Designing a minibinder against a PqqD family chaperone

The target was a PqqD family peptide modification chaperone from Alphaproteobacteria, or possibly one domain of it. Its binding site comprised a set of strands and neighbouring helices, with hydrophobic surfaces bordered by several arginines.

Target sequence: MTEFFSFVSKAEKIRCRPEEAGNHLLYNPRTDLLHIVDLRGKQIFDLCDGRAIDDVVREGCALFEGTASTVAAQQVLDFLCALKRRDLVVMR

Starting binder, 69 residues: QIELEELKARVRFRKSSDGNLIVYIYFKDDGKERKRRAIVPMSKIRLLFLVVKNVRGPGDEPEVEVYNQ

Predicted structure:
Amino acid sequence: MTEFFSFVSKAEKIRCRPEEAGNHLLYNPRTDLLHIVDLRGKQIFDLCDGRAIDDVVREGCALFEGTASTVAAQQVLDFLCALKRRDLVVMR
Amino acid sequence: QIELEELKARVRFRKSSDGNLIVYIYFKDDGKERKRRAIVPMSKIRLLFLVVKNVRGPGDEPEVEVYNQ
């Protein structure tokens, strides 16, 4: 991903269903793909409400207790990229 | 297009003796219950992100893709 983006929102019509142990299903009807995320991933997905990507990363890092901030930030960024690649979020 | 209420899939998680995470996906296909599994390396910093393909195809095995694989 070489494009520059500042803000992130959930894509339209993404369906969500809770599962065991805080895991969630995310279904994208546009791609017809089902995705499984854990609780922290769901919490990061919920942060994607049009706010700045920097804010999602900062707040998402708080979900990684005992983890170096640079490592946690990279995990959040990689996860956001995965969501974008699957059209689960939109970035502008 | 799939409605999530129509998708009769459940997910279960188990820890293997080797310390990996085993993910079981149970789903019904034409009244038959089918099970698929994926083995995911365990890490307290890794976020779970799996992609499940071909969930509704008769005779097709769902494909599970682990993020960062």
């Amino acid at each position: 991903m070489t494009e520059f983006f500042s803000f992130v929102s959930k894509a339209e019509k993404i369906r969500c269903r809770p599962e065991e142990a805080g895991n969630h299903l995310l279904y994208n009807p546009r791609t017809d793909l089902l995705h499984i995320v854990d609780l922290r991933g769901k919490q990061i997905f919920d942060l994607c409400d049009g706010r700045a990507i920097d804010d999602v990363v900062r707040e998402g890092c708080a979900l990684f207790e005992g983890t170096a901030s640079t490592v946690a930030a990279q995990q959040v960024l990689d996860f956001l990229c995965a969501l974008k690649r699957r059209d689960l979020v939109v970035m502008r | 297009q799939i409605e999530l209420e129509e998708l009769k899939a459940r997910v279960r998680f188990r820890k293997s003796s080797d310390g990996n995470l085993i993910v079981y996906i149970y789903f019904k296909d034409d009244g038959k219950e089918r099970k698929r599994r994926a083995i995911v390396p365990m890490s307290k910093i890794r976020l779970l992100f799996l992609v499940v393909k071909n969930v509704r195809g008769p005779g097709d095995e769902p494909e599970v893709e682990v993020y960062n694989q």

All structures and changes in binding described here were predicted, not measured. At the start, the binder's fourth strand paired with the target's backbone at Leu34 and Ile36. Binder Leu47 and Phe49 reached toward the target's helices, while the binder's N-terminal loop lay near target Arg15, Arg17 and Tyr27. Each round made substitutions in the current lead, the best binder so far, and was compared with it.

1. Phe13Val and Ile45Gly together were expected to enhance affinity. In the binder's first strand, phenylalanine had rested on target Asn23, whereas valine only grazed Asn23 and Ile36. Loop residue 45 gave up its packing on target Thr67 and lay lightly against Arg40, Phe64 and Gln75. Glycine may have let the loop settle more easily, though neither substitution was tested alone. Both were carried forward.

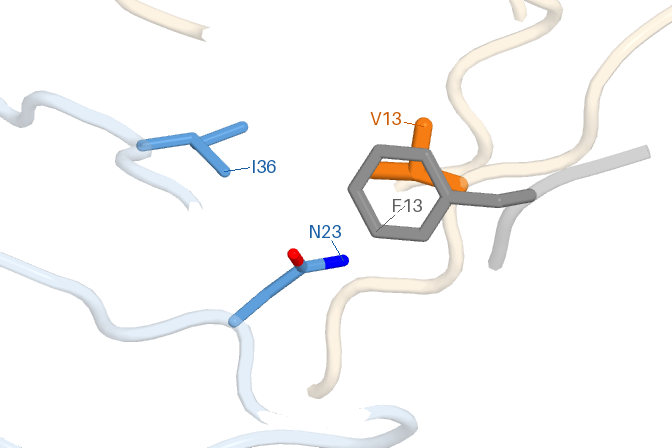
Phe13Val near target Asn23 and Ile36, with the old side chain gray, the new one orange and target residues blue. Throughout, dashed lines are the polar contacts of just the one model drawn; the text counts only contacts that most of the models share.

2. Leu47His with Leu50Tyr was expected to reduce affinity sharply. Leu47 had nestled among target Arg40, Ile44, Phe64 and Phe79, but the more polar histidine merely brushed Asp38. Tyr50 kept the backbone pairing with target Ile36 without leucine's side-chain packing, and the binder shifted position. Losing hydrophobic contact at two places probably contributed, and the pair was discarded.

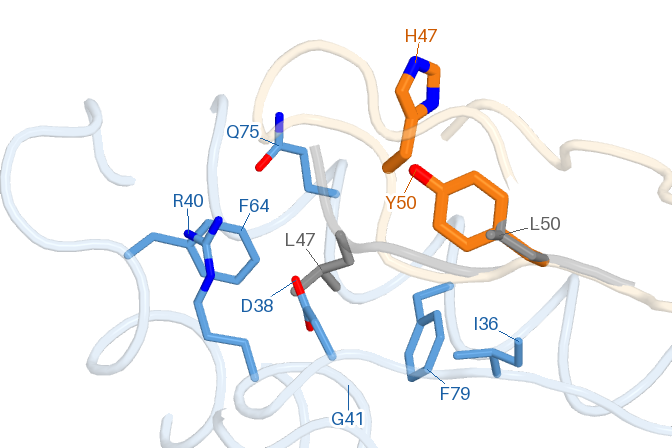
Leu47His and Leu50Tyr, with target Ile36, Asp38, Arg40, Phe64 and Phe79 among the residues shown.

3. For Gly45Tyr and Leu48Arg, the expectation was reduced affinity. The tyrosine found no stable partner. Arg48 hydrogen-bonded through the backbone to target Asp38, but formed no salt bridge and lost leucine's packing on Val37. Binder Leu4 also lost its contacts with target Cys16 and Arg17. Neither substitution was kept.

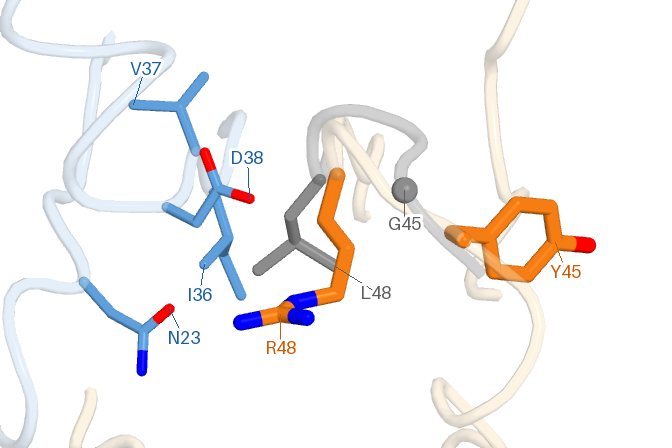
Leu48Arg and Gly45Tyr with target Asn23, Ile36, Val37 and Asp38.

4. Val51Tyr alone was expected to reduce affinity greatly, and was dropped. Like valine, tyrosine packed against target Leu33, His35 and Arg86, and it even added a hydrogen bond to Arg86. However, neighbouring binder Val52 stopped packing on target Leu34, and two N-terminal contacts disappeared. The large ring may have disturbed the seating of the paired strand, a cost that one hydrogen bond could not repay.

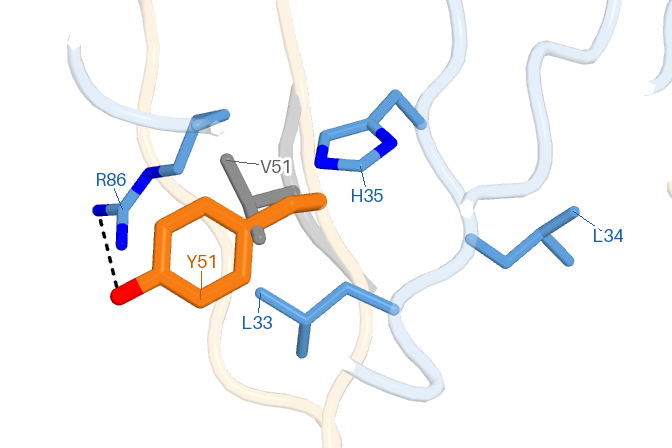
Val51Tyr beside target Leu33, Leu34, His35 and Arg86.

5. Tyr67Glu, in the binder's C-terminal loop, was expected to enhance affinity. Tyrosine had offered a hydrogen bond to target Arg86. Glutamate formed salt bridges with both Arg85 and Arg86, and binder Asn68 gained a backbone hydrogen bond to Arg85. A negative charge evidently suited this positive stretch of helix, and the variant became the current lead.

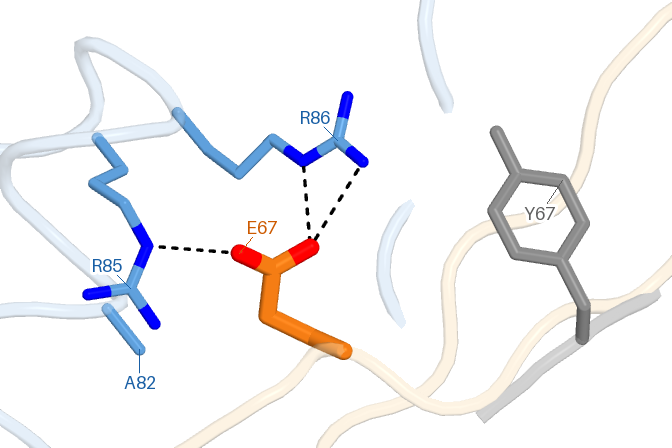
Tyr67Glu near target Ala82, Arg85 and Arg86, with the old binder laid onto the new pose.

6. Combining Ile2Tyr with Asn68Val was expected to reduce affinity. Ile2 had packed on target Tyr27 and held it through a backbone hydrogen bond, whereas tyrosine only skimmed Arg15. At the other end, Val68 lost asparagine's backbone bond to target Arg85. Either loosened terminus could have been responsible, and the current lead stayed.

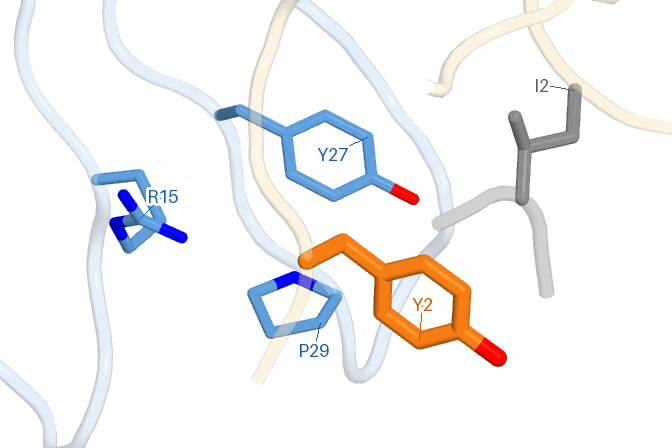
Ile2Tyr near target Arg15, Tyr27 and Pro29, with the old binder laid onto the new pose.

7. Leu4Val was expected to leave affinity about the same. Leucine had lain against target Arg17 and Tyr27, while the shorter valine scarcely reached Arg17. Elsewhere, binder Lys53 regained contact with target Leu33. The packing at position 4 seemed dispensable, but with no advantage to valine, leucine was retained.

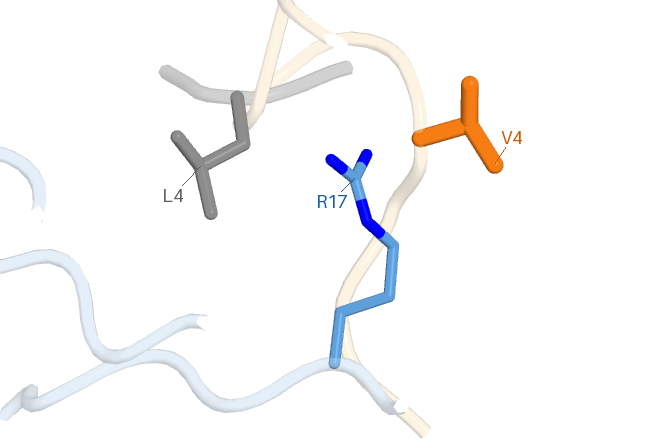
Leu4Val beside target Arg17, with the old binder laid onto the new pose.

8. Reduced affinity was expected from Glu65Asp, in the binder's fifth strand. Neither acid touched the target steadily, although Glu65 had bridged to target Arg86 in the starting design. Binder Asn68 lost its backbone bond to target Arg85. Aspartate is shorter and less suited to strands, so the effect may have been indirect. Glutamate stayed.

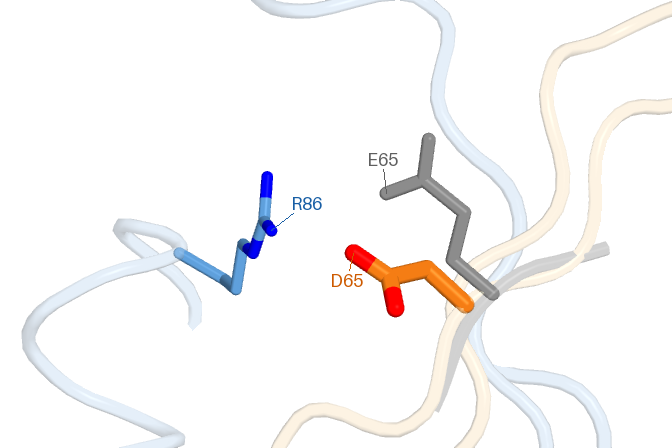
Glu65Asp near target Arg86.

9. Gln1Arg and Leu50Phe were jointly expected to reduce affinity. Arginine lost glutamine's faint contact with target Pro29. Phe50 preserved both pairing and packing with target Ile36, but binder Val52 lost its own hold on Ile36, perhaps through crowding. Binder Lys53 also came close to the like-charged target Arg86, and backbone bonds to Arg17 and Arg85 vanished. The pair was set aside.

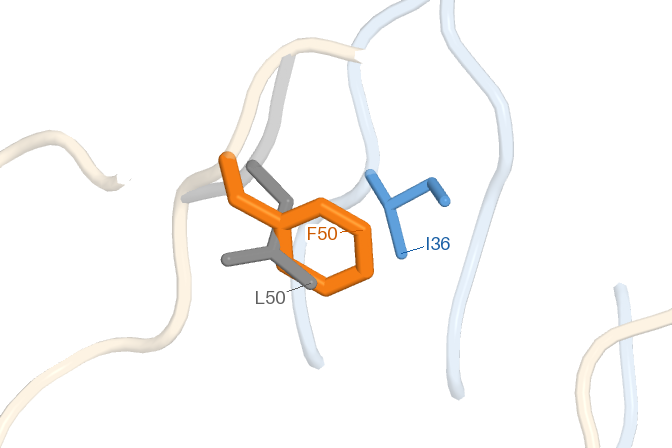
Leu50Phe against target Ile36.

10. With Leu47Pro and Phe49Leu, affinity was expected to fall. Proline maintained the contacts with target Arg40, Phe64 and Phe79 and added Ile44. Phe49 had spanned target His35, Val37, Phe79, Ala82, Leu83, Arg86 and Leu88, but the smaller leucine no longer reached Val37 or Arg86. Binder Leu48 also lost Val37. An underfilled pocket was a plausible cause, and the current lead was unchanged.

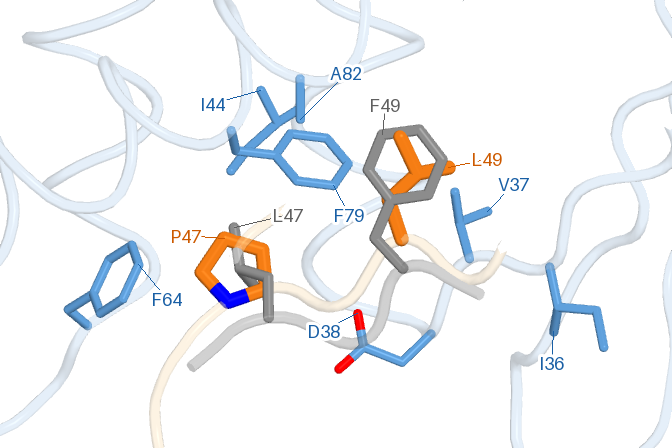
Phe49Leu and Leu47Pro, with target Val37, Ile44, Phe64, Phe79 and Ala82 among the residues shown.

11. Gly45His plus Asn68Ser was also expected to reduce affinity. Both loop positions kept their backbone hydrogen bonds, to target Gln75 and Arg85 respectively, and binder Glu67 added packing on target Ala82. The contacts did not explain the outcome. Neither substitution was adopted.

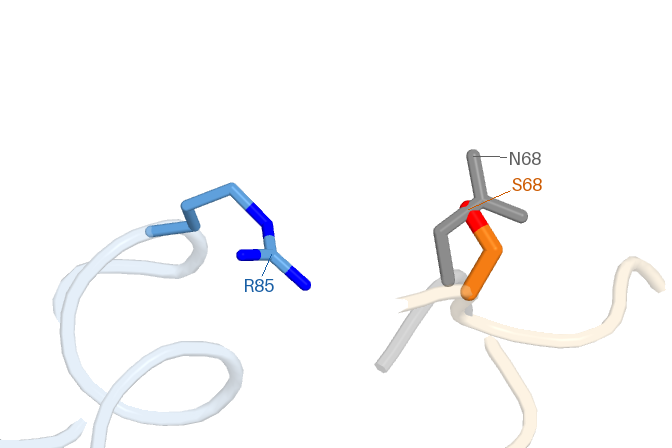
Asn68Ser beside target Arg85.

12. Ala9Val with Leu47Pro was expected to enhance affinity. Val9 lost alanine's backbone bond to target Arg17 and only grazed Leu34, but binder Leu7 and Val13 gained packing on target Leu34 and Ile36. Pro47 still met target Phe64 and Phe79, and binder Gly45 gained a backbone bond to Arg40. Proline may have stiffened the loop in a useful shape. Its presence here also pointed toward Phe49Leu as the liability in round 10, without proving it. Both substitutions entered the current lead.

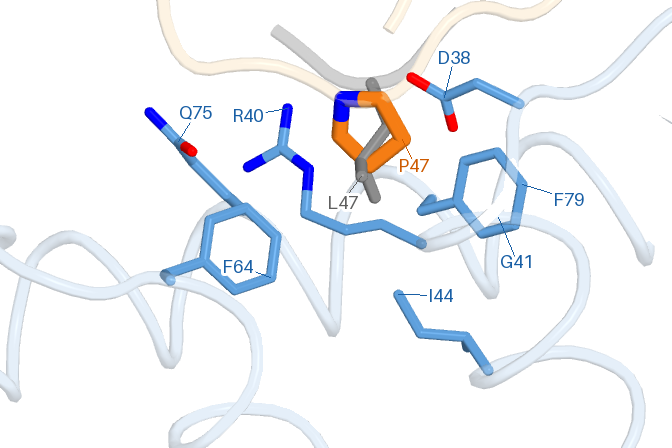
Leu47Pro, with target Arg40, Ile44, Phe64, Gln75 and Phe79 among the residues shown.

13. Enhanced affinity was expected from Phe27Tyr, Asp29Arg and Ser43Lys together. None of these binder positions, two in the second strand and one in a loop, contacted the target steadily before or after. Elsewhere, binder Val9 formed a backbone bond to target Arg17 and binder Val11 engaged Glu19, while the new packing by Leu7 and Val13 lapsed. Any benefit was presumably indirect, perhaps through the binder's own fold. All three were carried forward.

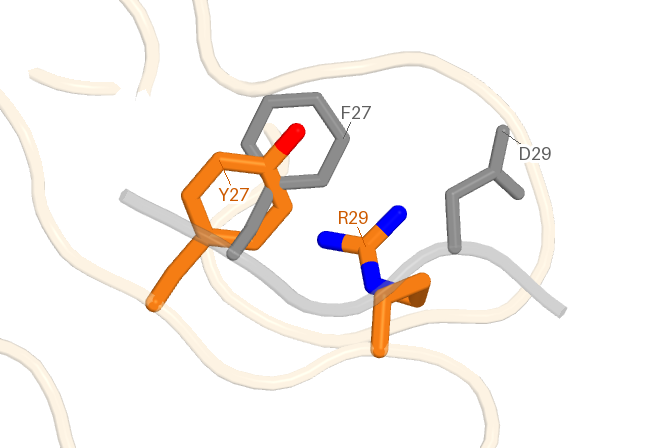
Phe27Tyr and Asp29Arg, with no target residue close enough to be drawn.

14. Gly45Ile and Pro47Leu, which restored two starting residues, were expected to reduce affinity markedly. Leu47 covered all of proline's partners and target Ile44 besides. Yet Ile45 had no lasting contact, the backbone bonds from binder positions 45 and 46 to target Arg40 disappeared, and binder Val11 let go of Glu19. Loop shape appeared to matter more than extra hydrophobic bulk, and glycine and proline remained.

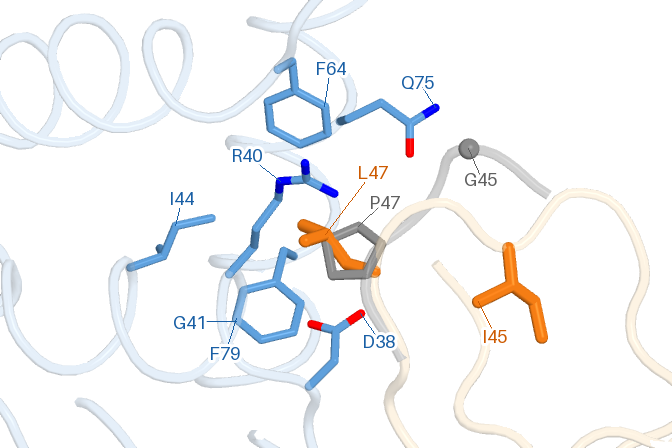
Pro47Leu and Gly45Ile, with target Arg40, Ile44, Phe64, Gln75 and Phe79 among the residues shown.

15. Glu3Gln was expected to make little difference to affinity. The neutral amide lost glutamate's salt bridge and packing with target Arg15, and binder Val11 lost its backbone bond to Glu19. A charge pair on a terminal loop may be worth little when water competes for both partners. The current lead kept glutamate.

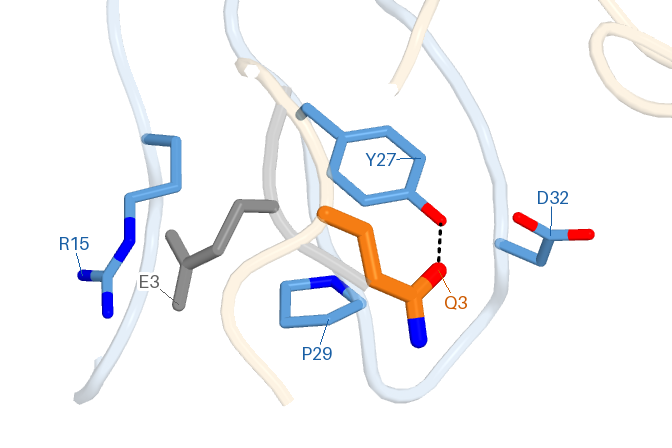
Glu3Gln near target Arg15, Tyr27, Pro29 and Asp32.

16. After Ile2Phe and Leu4Ile, expected affinity was essentially unchanged. Phenylalanine rested on target Tyr27 as isoleucine had, and Ile4 added Leu25 to leucine's contacts with Arg15, Arg17 and Tyr27. Binder Val11 again lost its bond to target Glu19. The N-terminal loop seemed to accept various hydrophobic shapes, and the pair was not taken up.

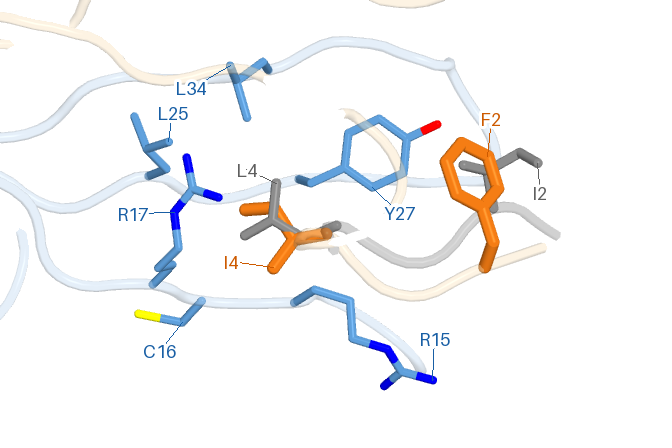
Leu4Ile and Ile2Phe, with target Arg15, Arg17, Leu25 and Tyr27 among the residues shown.

17. Arg12Lys, in the first strand, was expected neither to enhance nor to reduce affinity appreciably. Lysine kept the positive charge but simply lay against target Glu20, where arginine had formed a salt bridge. The bond between binder Val11 and target Glu19 was absent once more. Neither interaction looked essential, and arginine stayed.

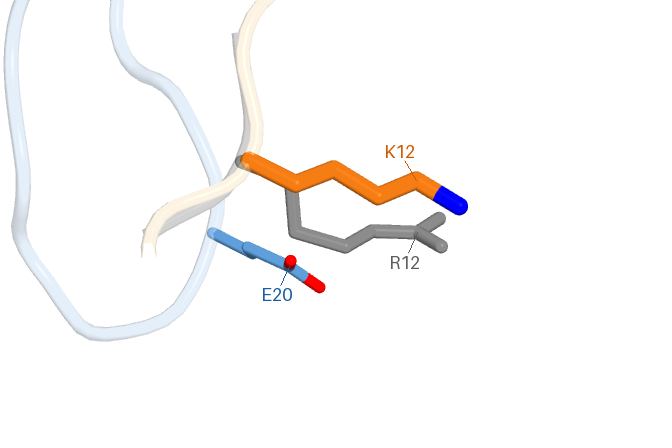
Arg12Lys beside target Glu20.

18. Glu5Asp with Arg46Ser was expected to leave affinity much as it was. Asp5 made a salt bridge with target Arg17 that glutamate had not. Ser46 exchanged a salt bridge with target Asp78 for a hydrogen bond to Gln75, preserving the backbone bond to Arg40, while binder Val11 lost its bond to Glu19. Gains and losses may have cancelled, and the current lead stood.

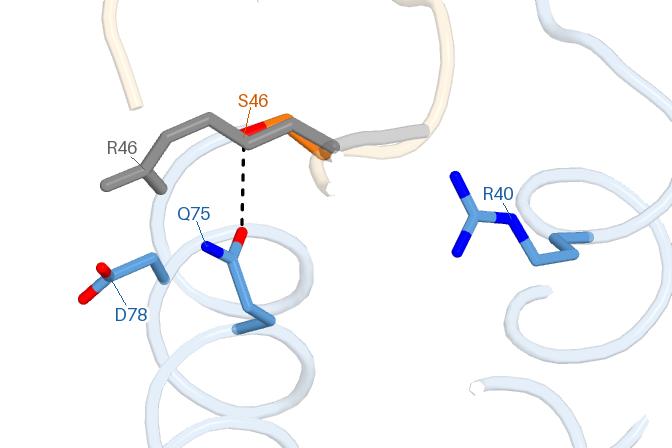
Arg46Ser near target Arg40, Gln75 and Asp78.

The best design came from round 13 and carried Ala9Val, Phe13Val, Phe27Tyr, Asp29Arg, Ser43Lys, Ile45Gly, Leu47Pro and Tyr67Glu. It was expected to have much greater affinity than the start, and its interface was predicted with confidence.

Final binder: QIELEELKVRVRVRKSSDGNLIVYIYYKRDGKERKRRAIVPMKKGRPLFLVVKNVRGPGDEPEVEVENQ

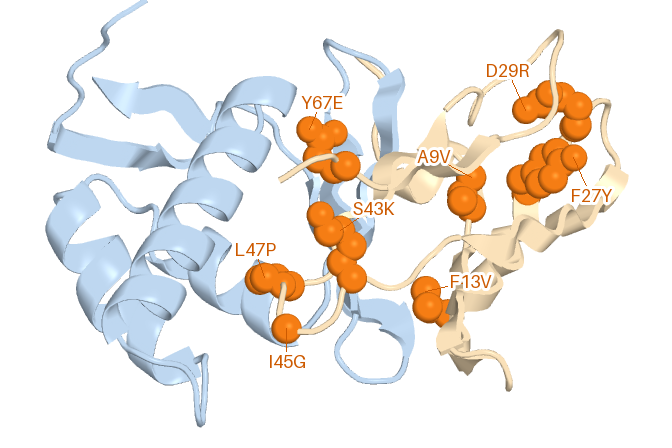
The whole final complex, with the target pale blue, the binder pale orange and side chains that differ from the start as orange spheres.

Overall, the predictions favored a binder strand paired with target Leu34 and Ile36 through positions 52 and 50. They preferred aliphatic side chains along it, with leucine at 50 and a compact valine at 51, and a large aromatic at 49 to fill the pocket around target Val37, Phe79 and Leu88. In the preceding loop, they favored glycine at 45, proline at 47 against target Phe64 and Phe79, and leucine at 48, with backbone bonds to target Arg40 and Asp38. Much of this evidence came from paired substitutions. The clearest single gain was glutamate at 67, facing target Arg85 and Arg86, and glutamate was also preferred to aspartate at 65.

The predictions were more tolerant at binder positions 3, 4 and 12, where packing or salt bridges could be lost at little cost. They argued against aromatic rings at 50 and 51, a smaller residue at 49, histidine at 47 and bulky side chains at 45.